A phenylalanine lay at the heart of the site on the target, a MarR-family DNA-binding transcriptional regulator from Ligilactobacillus. With an adjacent phenylalanine and nearby isoleucines, it formed a hydrophobic patch bordered by charged side chains and a largely polar loop. A 64-residue minibinder met this surface with two helices.

Target sequence: MRSSIEKWCSVFNRKIRTEINRRCSKYGLHEANFFYLIIVDEHPGISQNYLIQTIQREQSIVTKHINHLVADGWLRKDVAKNDRRKNELFLTQKGRNVIPVLDHIMEDISHESVAGLTDNEAKMLENLLEKAAKTYDV

Starting binder sequence: MRDPSKYSSFPDALVDVYKNLNKLMAELLAESGSEDDEEAISNYVFDLWMQEFLRVMFYFRRNK

Here is the predicted structure of the unmutated complex.
């Protein structure tokens, strides 16, 4: 009986990521890179090294993504005044303009993902999943 | 998962998520005993990171 819980959690998460990708692609973004813009919006001027320490990906992959986002005009790099080898990341105007769009997309997907449930069912599902997850606190 | 209210910022919460998932990744790699599983384990751990990212993001951005 419990084996199907893991399956359905995986299916649910995959559907959410697929939908993120579908909606972000209209703006030239991807489920694998949209989150960089959100992190920089929360911490403008975040160093590239600090950003690498927030994302669970190989450093070379993160660096490649950052460089593509800069080349595509979403981010810009400035050299830190106190360390010439340190890059600080900022949103461009294009990047700032897309942030409300990304926030809207995430809000809509969040609501739509549980649209087949009542409010009580959604709250119960969240509570039960949290309770179960605390057995294996990561 | 840790309560996001314990962190002063979104990136600080993600650093903690990153550190915890690095520990998990090391455990899975050690238990695997196979180099062939490295990519699968890395992708699995990234999927967990994405789940935590979304949760923390909604917490810090709900007022935007």
């Amino acid at each position: 009986m419990r084996s199907s819980i893991e399956k359905w959690c995986s299916v649910f998460n995959r559907k959410i990521r697929t939908e993120i990708n579908r909606r972000c692609s209209k703006y030239g973004l991807h489920e694998a890179n949209f989150f960089y813009l959100i992190i920089v919006d929360e911490h403008p001027g975040i160093s590239q090294n600090y950003l690498i320490q927030t994302i669970q990906r190989e450093q070379s992959i993160v660096t490649k993504h950052i460089n593509h986002l800069v080349a595509d005009g979403w981010l810009r790099k400035d050299v830190a005044k106190n360390d010439r080898r340190k890059n600080e990341l900022f949103l461009t105007q294009k990047g700032r303009n897309v942030i409300p769009v990304l926030d809207h997309i995430m809000e809509d997907i969040s609501h739509e993902s549980v649209a087949g449930l009542t409010d009580n069912e959604a709250k119960m599902l969240e509570n039960l999943l949290e309770k179960a997850a605390k057995t294996y606190d990561v | 998962m840790r309560d996001p209210s314990k962190y002063s910022s979104f990136p600080d919460a993600l650093v903690d998520v990153y550190k915890n998932l690095n520990k998990l990744m090391a455990e899975l790699l050690a238990e695997s005993g196979s180099e062939d599983d490295e990519e699968a384990i890395s992708n699995y751990v990234f999927d967990l990171w994405m789940q935590e990212f979304l949760r923390v993001m909604f917490y810090f951005r709900r007022n935007k």

Nothing was measured experimentally; all structures and binding outcomes were computed. Each mutant was made from, and compared with, the best design so far, termed the reference. All mutations were in the binder.

## Mutant 1

Tyr18Leu, Ser42Asp and Lys64Arg were introduced together. Tyr18, in the first helix, had rested against target Gln53, Thr54, Ile55 and Gln56. Ser42, in the second, had grazed target Arg57, and the terminal Lys64 had formed a salt bridge with target Glu42. The mutant was predicted to bind far less avidly than the reference. It could not be placed reliably on the target. Leucine may have suited the polar loop poorly, although the mutations were not separated.

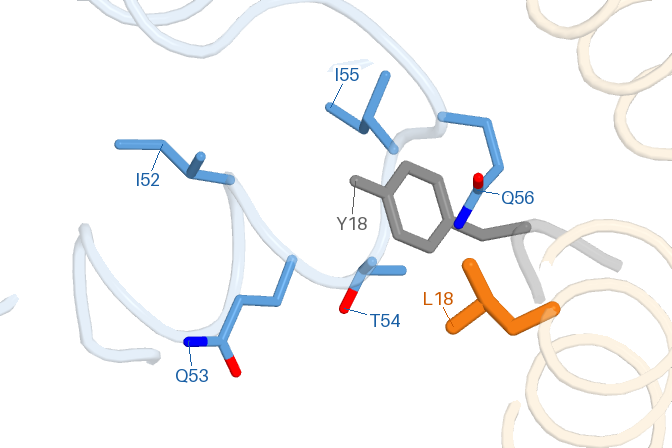
Tyr18Leu beside target Gln53, Thr54, Ile55 and Gln56, with the old side chain gray, the new one orange and target residues blue. Throughout, dashed lines are the polar contacts of just the one model drawn; the description keeps to bonds found in a majority of the models.

## Mutant 2

Phe53Val altered a second-helix residue that had packed against the target's hydrophobic patch of Phe34, Phe35, Ile38 and Ile39. Against the reference, predicted binding was weaker. No dependable bound structure emerged, but the short, branched valine probably could not span the surface covered by the ring.

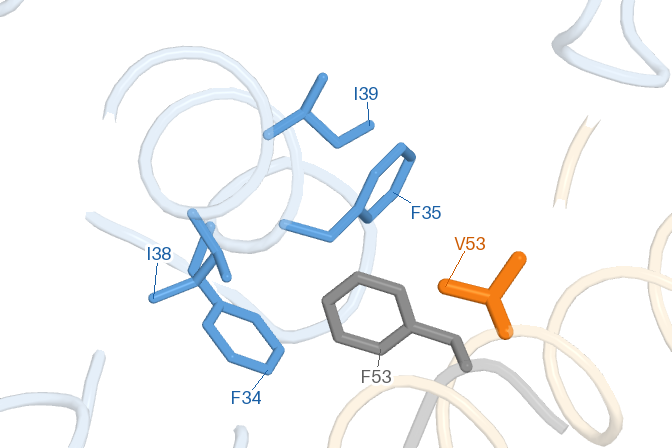
Phe53Val with target Phe34, Phe35, Ile38 and Ile39.

## Mutant 3

Phe53Leu and Phe58Met replaced two second-helix rings, the first from the hydrophobic patch and the second from beside target Met106 and Ser110. Modelled engagement with the target faded sharply, and the binding geometry was uncertain. Leucine retained nonpolar character, so shape may also have mattered at position 53, though Phe58Met could have contributed.

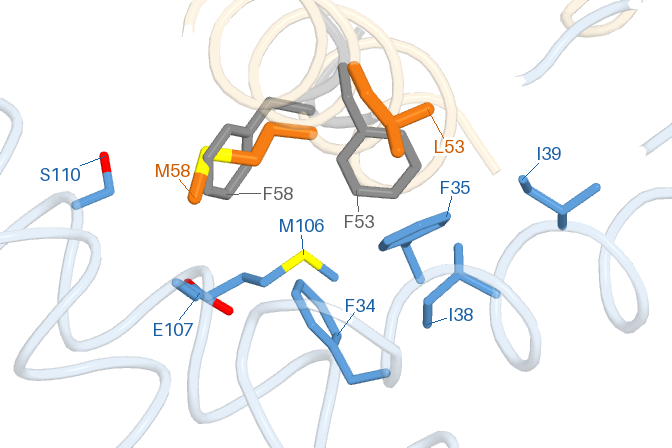
Phe53Leu and Phe58Met with target Phe34, Phe35, Met106 and Ser110.

## Mutant 4

Leu14Asn and Val15Leu changed neighbours in the first helix. Leu14 had contacted target Ile39 and Thr54, and Val15 had touched target Tyr50. This mutant was expected to bind much less avidly than the reference. Its contacts could not be assigned with confidence. One plausible cause was the burial of a polar asparagine against nonpolar surface, where it would shed water without gaining good hydrogen bonds.

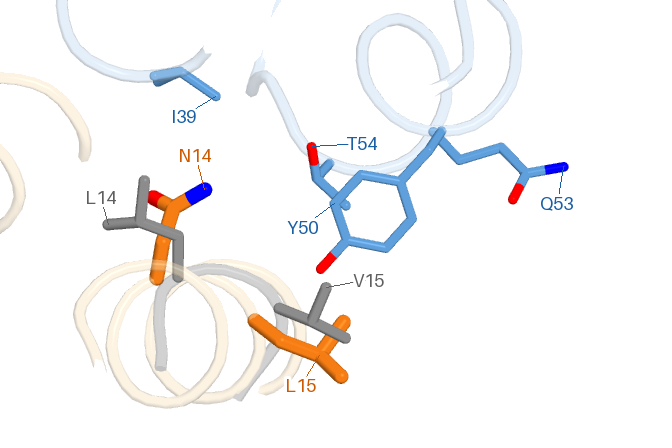
Leu14Asn and Val15Leu near target Ile39, Tyr50 and Thr54.

## Mutant 5

Tyr18His was paired with Lys64Arg. The tyrosine had lain along target residues Gln53 to Gln56, and the lysine had paired with target Glu42. Relative to the reference, computed binding was stronger, and both mutations were carried forward.

His18 kept contact with target Gln53, Thr54 and Gln56 while forming hydrogen bonds to Gln56 and the Ile55 backbone. Arg64 had no stable partner. Elsewhere, binder Val15 reached target Gln53 and binder Asp47 engaged target Arg17 more fully, while binder Leu54 left target Ile20. The compact, polar imidazole probably matched the loop well, although its effect was not isolated.

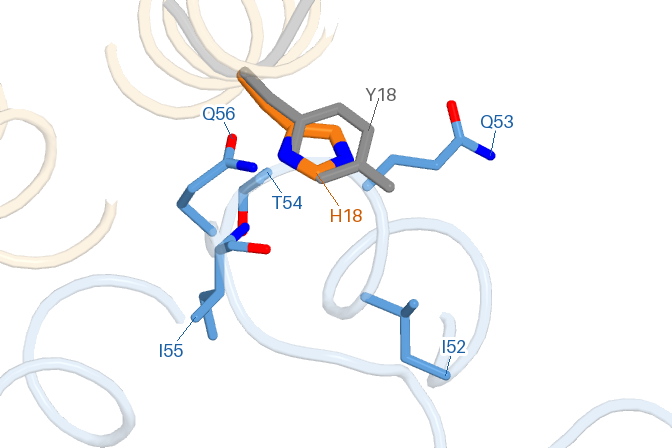
Tyr18His with target Gln53, Thr54, Ile55 and Gln56.

## Mutant 6

Arg61Met removed a positive charge near the end of the second helix. The arginine had packed against target Ile38 and Glu42 and formed salt bridges with target Asp41, Glu42 and Asp103. Predicted engagement fell steeply. Met61 merely touched target Asp103, and binder Asp47 lost part of its contact with target Arg17. Because methionine is also long and flexible, this single mutation suggested that the acidic cluster required a complementary charge.

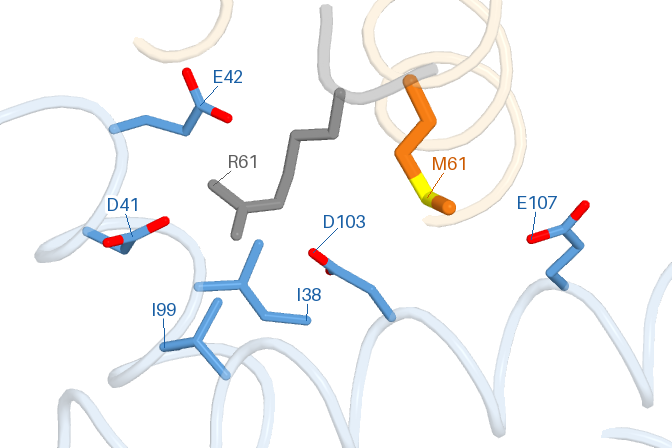
Arg61Met with target Ile38, Asp41, Glu42 and Asp103.

## Mutant 7

Pro11Ala, Val15Lys and Leu21Phe all lay in the first helix. Pro11 had contacted target His43 and Tyr50, Val15 target Tyr50 and Gln53, and Leu21 target Gln56. The mutant was predicted to bind less avidly than the reference.

Ala11 retained only target His43, Lys15 scarcely reached target Tyr50, and Phe21 stayed on target Gln56. Binder Asp12 lost its hydrogen bond to target Tyr50, while binder His18 switched its backbone partner from target Ile55 to Thr54. Loosening around the target tyrosine may have accounted for the decline.

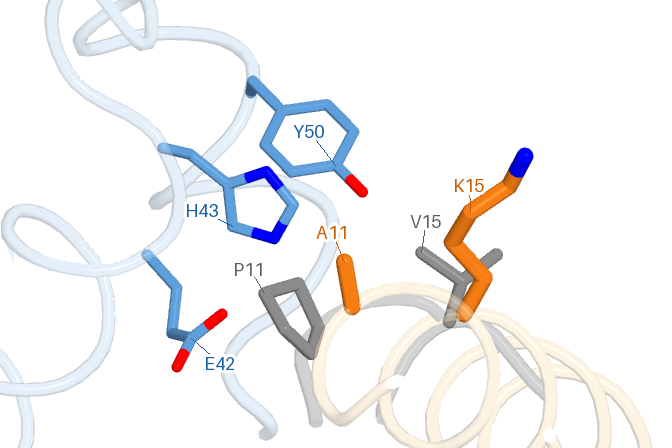
Pro11Ala and Val15Lys near target His43 and Tyr50, with the old binder superimposed on the new pose.

## Mutant 8

Phe10Gln, Gln51Asp and Met57Arg spanned both helices. Phe10 had packed against target Ile38, Ile39 and Glu42, Gln51 had brushed target Asn13, and Met57 had contacted target Ile38 and Met106. Compared with the reference, modelled binding was far weaker, with no reliable arrangement of the complex. Placing polar and charged groups around target Ile38 may have disrupted hydrophobic packing, but no single mutation could be blamed.

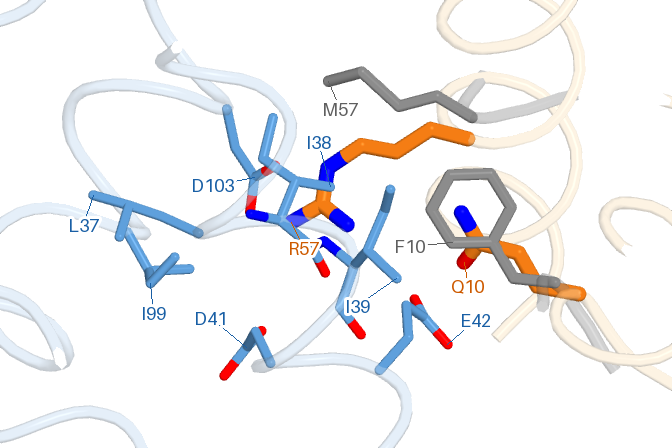
Met57Arg and Phe10Gln near target Ile38, Ile39 and Glu42, with the mutant superimposed on the earlier design's pose.

## Mutant 9

Met25Phe, Phe53Trp and Phe58Leu were combined. Met25, in the first helix, had lightly touched target Gln56; Phe53 had occupied the hydrophobic patch; and Phe58 had met target Met106 and Ser110. Computed engagement diminished greatly, leaving the binder's placement unresolved. Tryptophan may have been too bulky for the patch, although the accompanying mutations confounded this reading.

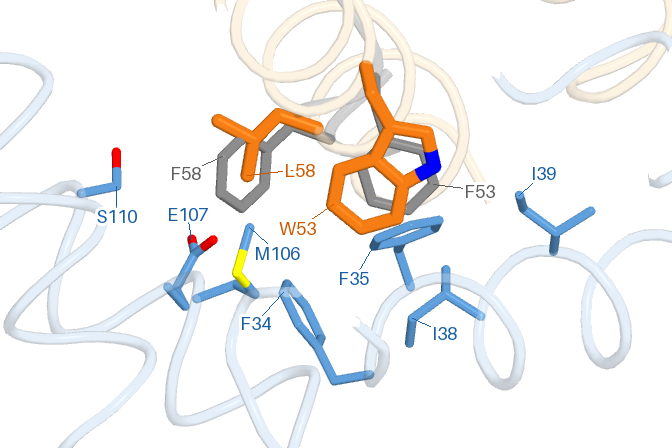
Phe53Trp and Phe58Leu with target Phe34, Phe35, Met106 and Ser110.

## Mutant 10

Phe10Leu alone replaced the first-helix ring that had touched target Ile38, Ile39 and Glu42. The mutant was expected to bind more avidly than the reference, and it became the new reference.

Leu10 kept target Ile39 and Glu42 but not Ile38. Binder Leu54 regained target Ile20, whereas binder Pro11 lost target His43. A smaller side chain that remained hydrophobic perhaps let the helices settle better, though the contacts alone did not explain the gain.

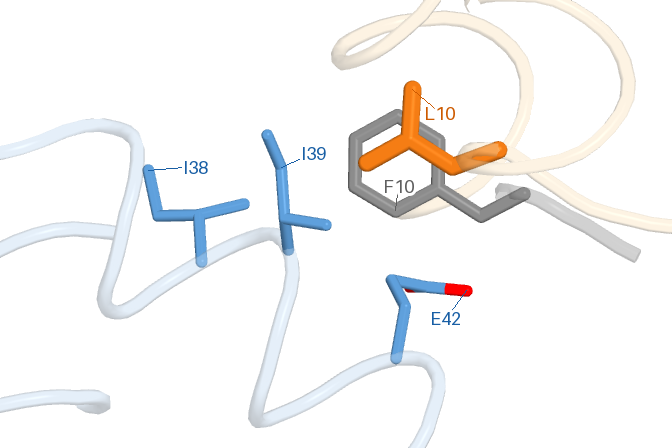
Phe10Leu with target Ile38, Ile39 and Glu42.

## Mutant 11

Leu14Arg and Phe53Tyr altered residues that had converged on target Ile39. Leu14 had also touched target Thr54, and Phe53 the rest of the hydrophobic patch. Against the reference, predicted binding was much weaker. No trustworthy complex was obtained. Either the arginine's charge or the tyrosine's hydroxyl could have been costly to bury in this nonpolar region.

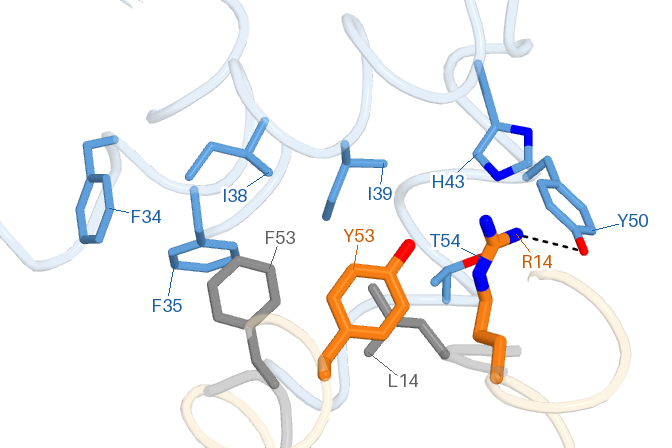
Leu14Arg and Phe53Tyr with target Phe34, Phe35, Ile39 and Thr54.

## Mutant 12

Leu21Glu and Phe58Ser affected opposite ends of the interface, where Leu21 had rested on target Gln56 and Phe58 on target Met106 and Ser110. Modelled engagement dropped markedly, and the new contacts remained uncertain. Both mutations exchanged hydrophobic side chains for polar ones, so packing may have been lost at either end.

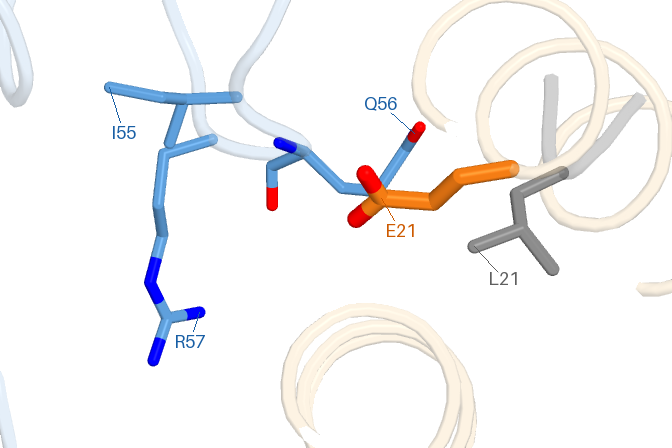
Leu21Glu near target Ile55, Gln56 and Arg57, with the mutant overlaid on the earlier design's pose.

## Mutant 13

His18Pro, Leu21Tyr and Leu54Val came together. His18 had hydrogen-bonded to target Gln56 and the Ile55 backbone, Leu21 had touched target Gln56, and Leu54 had contacted target Ile20. The mutant was predicted to bind less avidly than the reference.

Pro18 lay against target Thr54 and Ile55 without hydrogen bonds, Tyr21 remained on target Gln56, and Val54 touched target Met106 instead of Ile20. The lost bonds and proline's tendency to distort helices were both plausible contributors.

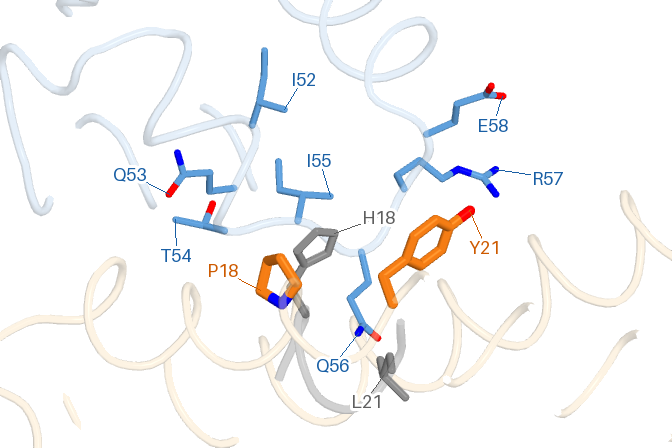
His18Pro and Leu21Tyr with target Thr54, Ile55 and Gln56.

## Mutant 14

Gln51Tyr and Phe53Val changed the second helix, where Gln51 had contacted target Asn13 and Phe53 had covered the hydrophobic patch. Computed engagement faded severely.

Tyr51 still met target Asn13, but Val53 only grazed target Phe35. Binder Leu21, Phe46 and Trp49 also lost packing against target Gln56, Phe35 and Thr54, respectively. Together with the earlier result for Phe53Val alone, this suggested that the ring helped seat the surrounding interface, although Gln51Tyr may have added to the loss.

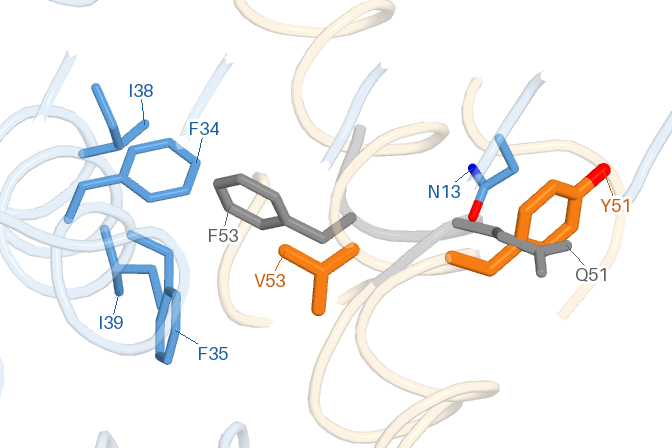
Phe53Val and Gln51Tyr with target Asn13, Phe34, Phe35 and Ile39.

## Mutant 15

Arg2Val, Gln51Ser and Phe58Met were made together. Arg2, in the N-terminal loop, had lacked a persistent target contact; Gln51 had touched target Asn13, and Phe58 target Met106 and Ser110. Relative to the reference, predicted binding was stronger, and all three mutations were retained.

Val2 likewise had no steady partner, Ser51 hydrogen-bonded to target Arg17, and Met58 packed against target Glu107. Binder Arg64 also gained a salt bridge with target Glu42. The new polar interactions may have helped, but credit could not be apportioned. The tolerance of Phe58Met here pointed to Phe53Leu as the likelier liability in mutant 3.

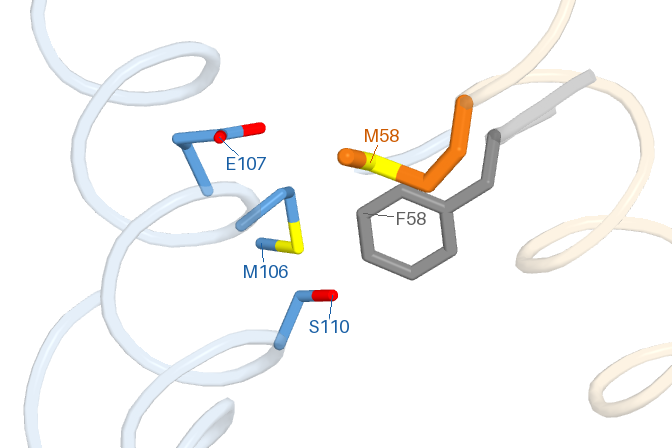
Phe58Met with target Met106, Glu107 and Ser110.

## Mutant 16

Met57Trp, Met58Tyr and Arg62His placed rings toward the end of the second helix. Met57 had contacted target Ile38 and Met106, Met58 had touched target Glu107, and Arg62 had skimmed target Ser110 and His111. The mutant was expected to bind about as well as the reference and was not adopted.

Trp57 added target Phe34, Leu102 and Asp103 to its contacts, and His62 hydrogen-bonded to target Glu107, but Tyr58 found no lasting partner. Binder Leu10, Pro11 and Arg61 lost packing against target Ile39, Ile46 and Ile38, respectively. Gains and losses apparently offset each other.

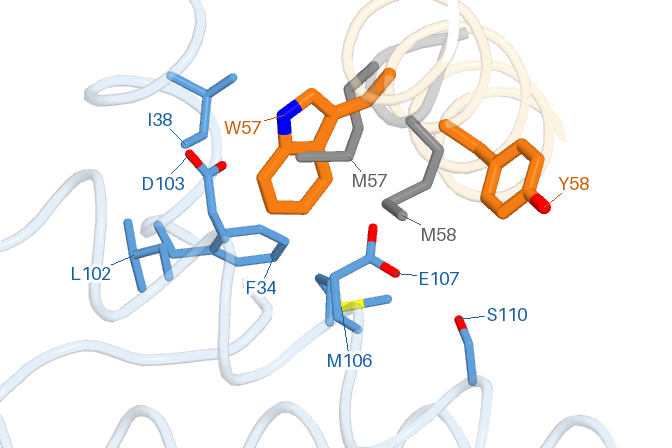
Met57Trp and Met58Tyr with target Phe34, Ile38, Met106 and Glu107.

## Mutant 17

Met50Gly, Phe53Tyr and Arg61Gly ran along the second helix. Met50 had packed against target Arg17, Phe34 and Phe35, Phe53 against the hydrophobic patch, and Arg61 had bridged the acidic cluster. Against the reference, modelled binding was far weaker, and no bound geometry could be trusted. The glycines removed packing surface and charge and probably destabilised the helix, obscuring any separate effect of the tyrosine.

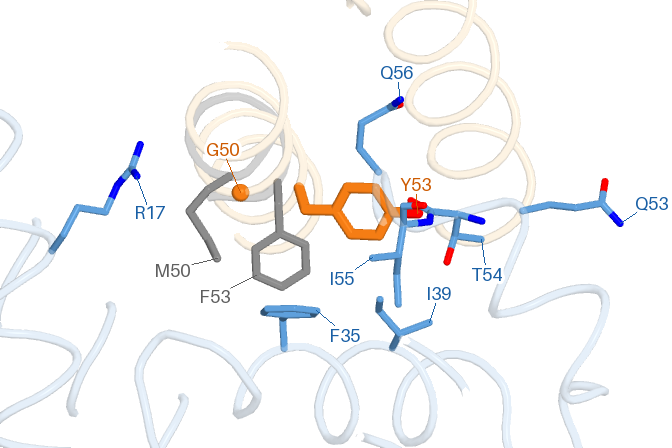
Phe53Tyr and Met50Gly near target Arg17, Phe35 and Ile39, with the mutant overlaid on the earlier design's pose.

## Mutant 18

Phe46Trp enlarged a second-helix ring that had contacted target Phe35 and Arg57. Predicted engagement remained about steady, and the reference was kept. Trp46 preserved both contacts and also reached target Gln56, suggesting that this position had room for a larger ring but gained little from it.

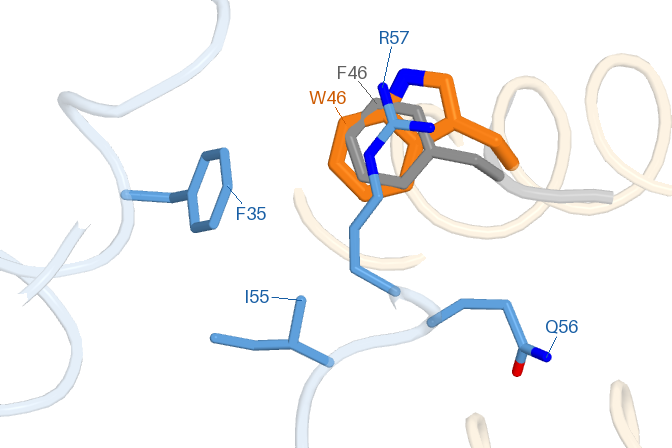
Phe46Trp with target Phe35, Gln56 and Arg57.

## The preferred interface

Mutant 15 was the best design overall and was predicted to bind far better than the starting binder. It carried Arg2Val, Phe10Leu, Tyr18His, Gln51Ser, Phe58Met and Lys64Arg.

Final binder sequence: MVDPSKYSSLPDALVDVHKNLNKLMAELLAESGSEDDEEAISNYVFDLWMSEFLRVMMYFRRNR

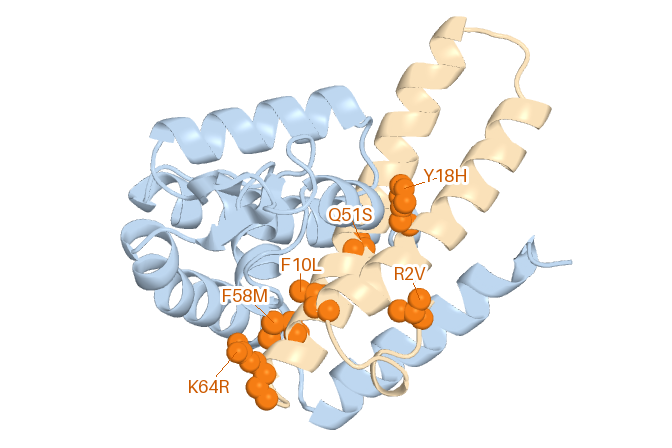
The final complex, with the target pale blue, the binder pale orange and side chains that differ from the start shown as orange spheres.

The predictions favoured a closely fitted hydrophobic centre, with binder Phe53 on target Phe34, Phe35, Ile38 and Ile39. Binder Leu14, Phe46, Trp49, Met50 and Met57 surrounded it, although Trp49 was never varied. Leucine was preferred to phenylalanine at binder position 10, whereas extra bulk at position 46, or at 57 alongside other mutations, brought no clear benefit.

Around this centre, the models favoured polar complementarity, most clearly a positive charge at binder position 61 facing target Asp41, Glu42 and Asp103. Combined mutations also supported a small hydrogen-bonding ring at binder position 18, beside target Ile55 and Gln56, and a small polar residue at position 51, near target Arg17.

The predictions argued against replacing binder Phe53 or neutralising binder Arg61. Less directly, they disfavoured polar or charged residues at binder positions 10, 14 and 57, proline or glycine in place of helical contact residues, and loss of the contacts around target Tyr50.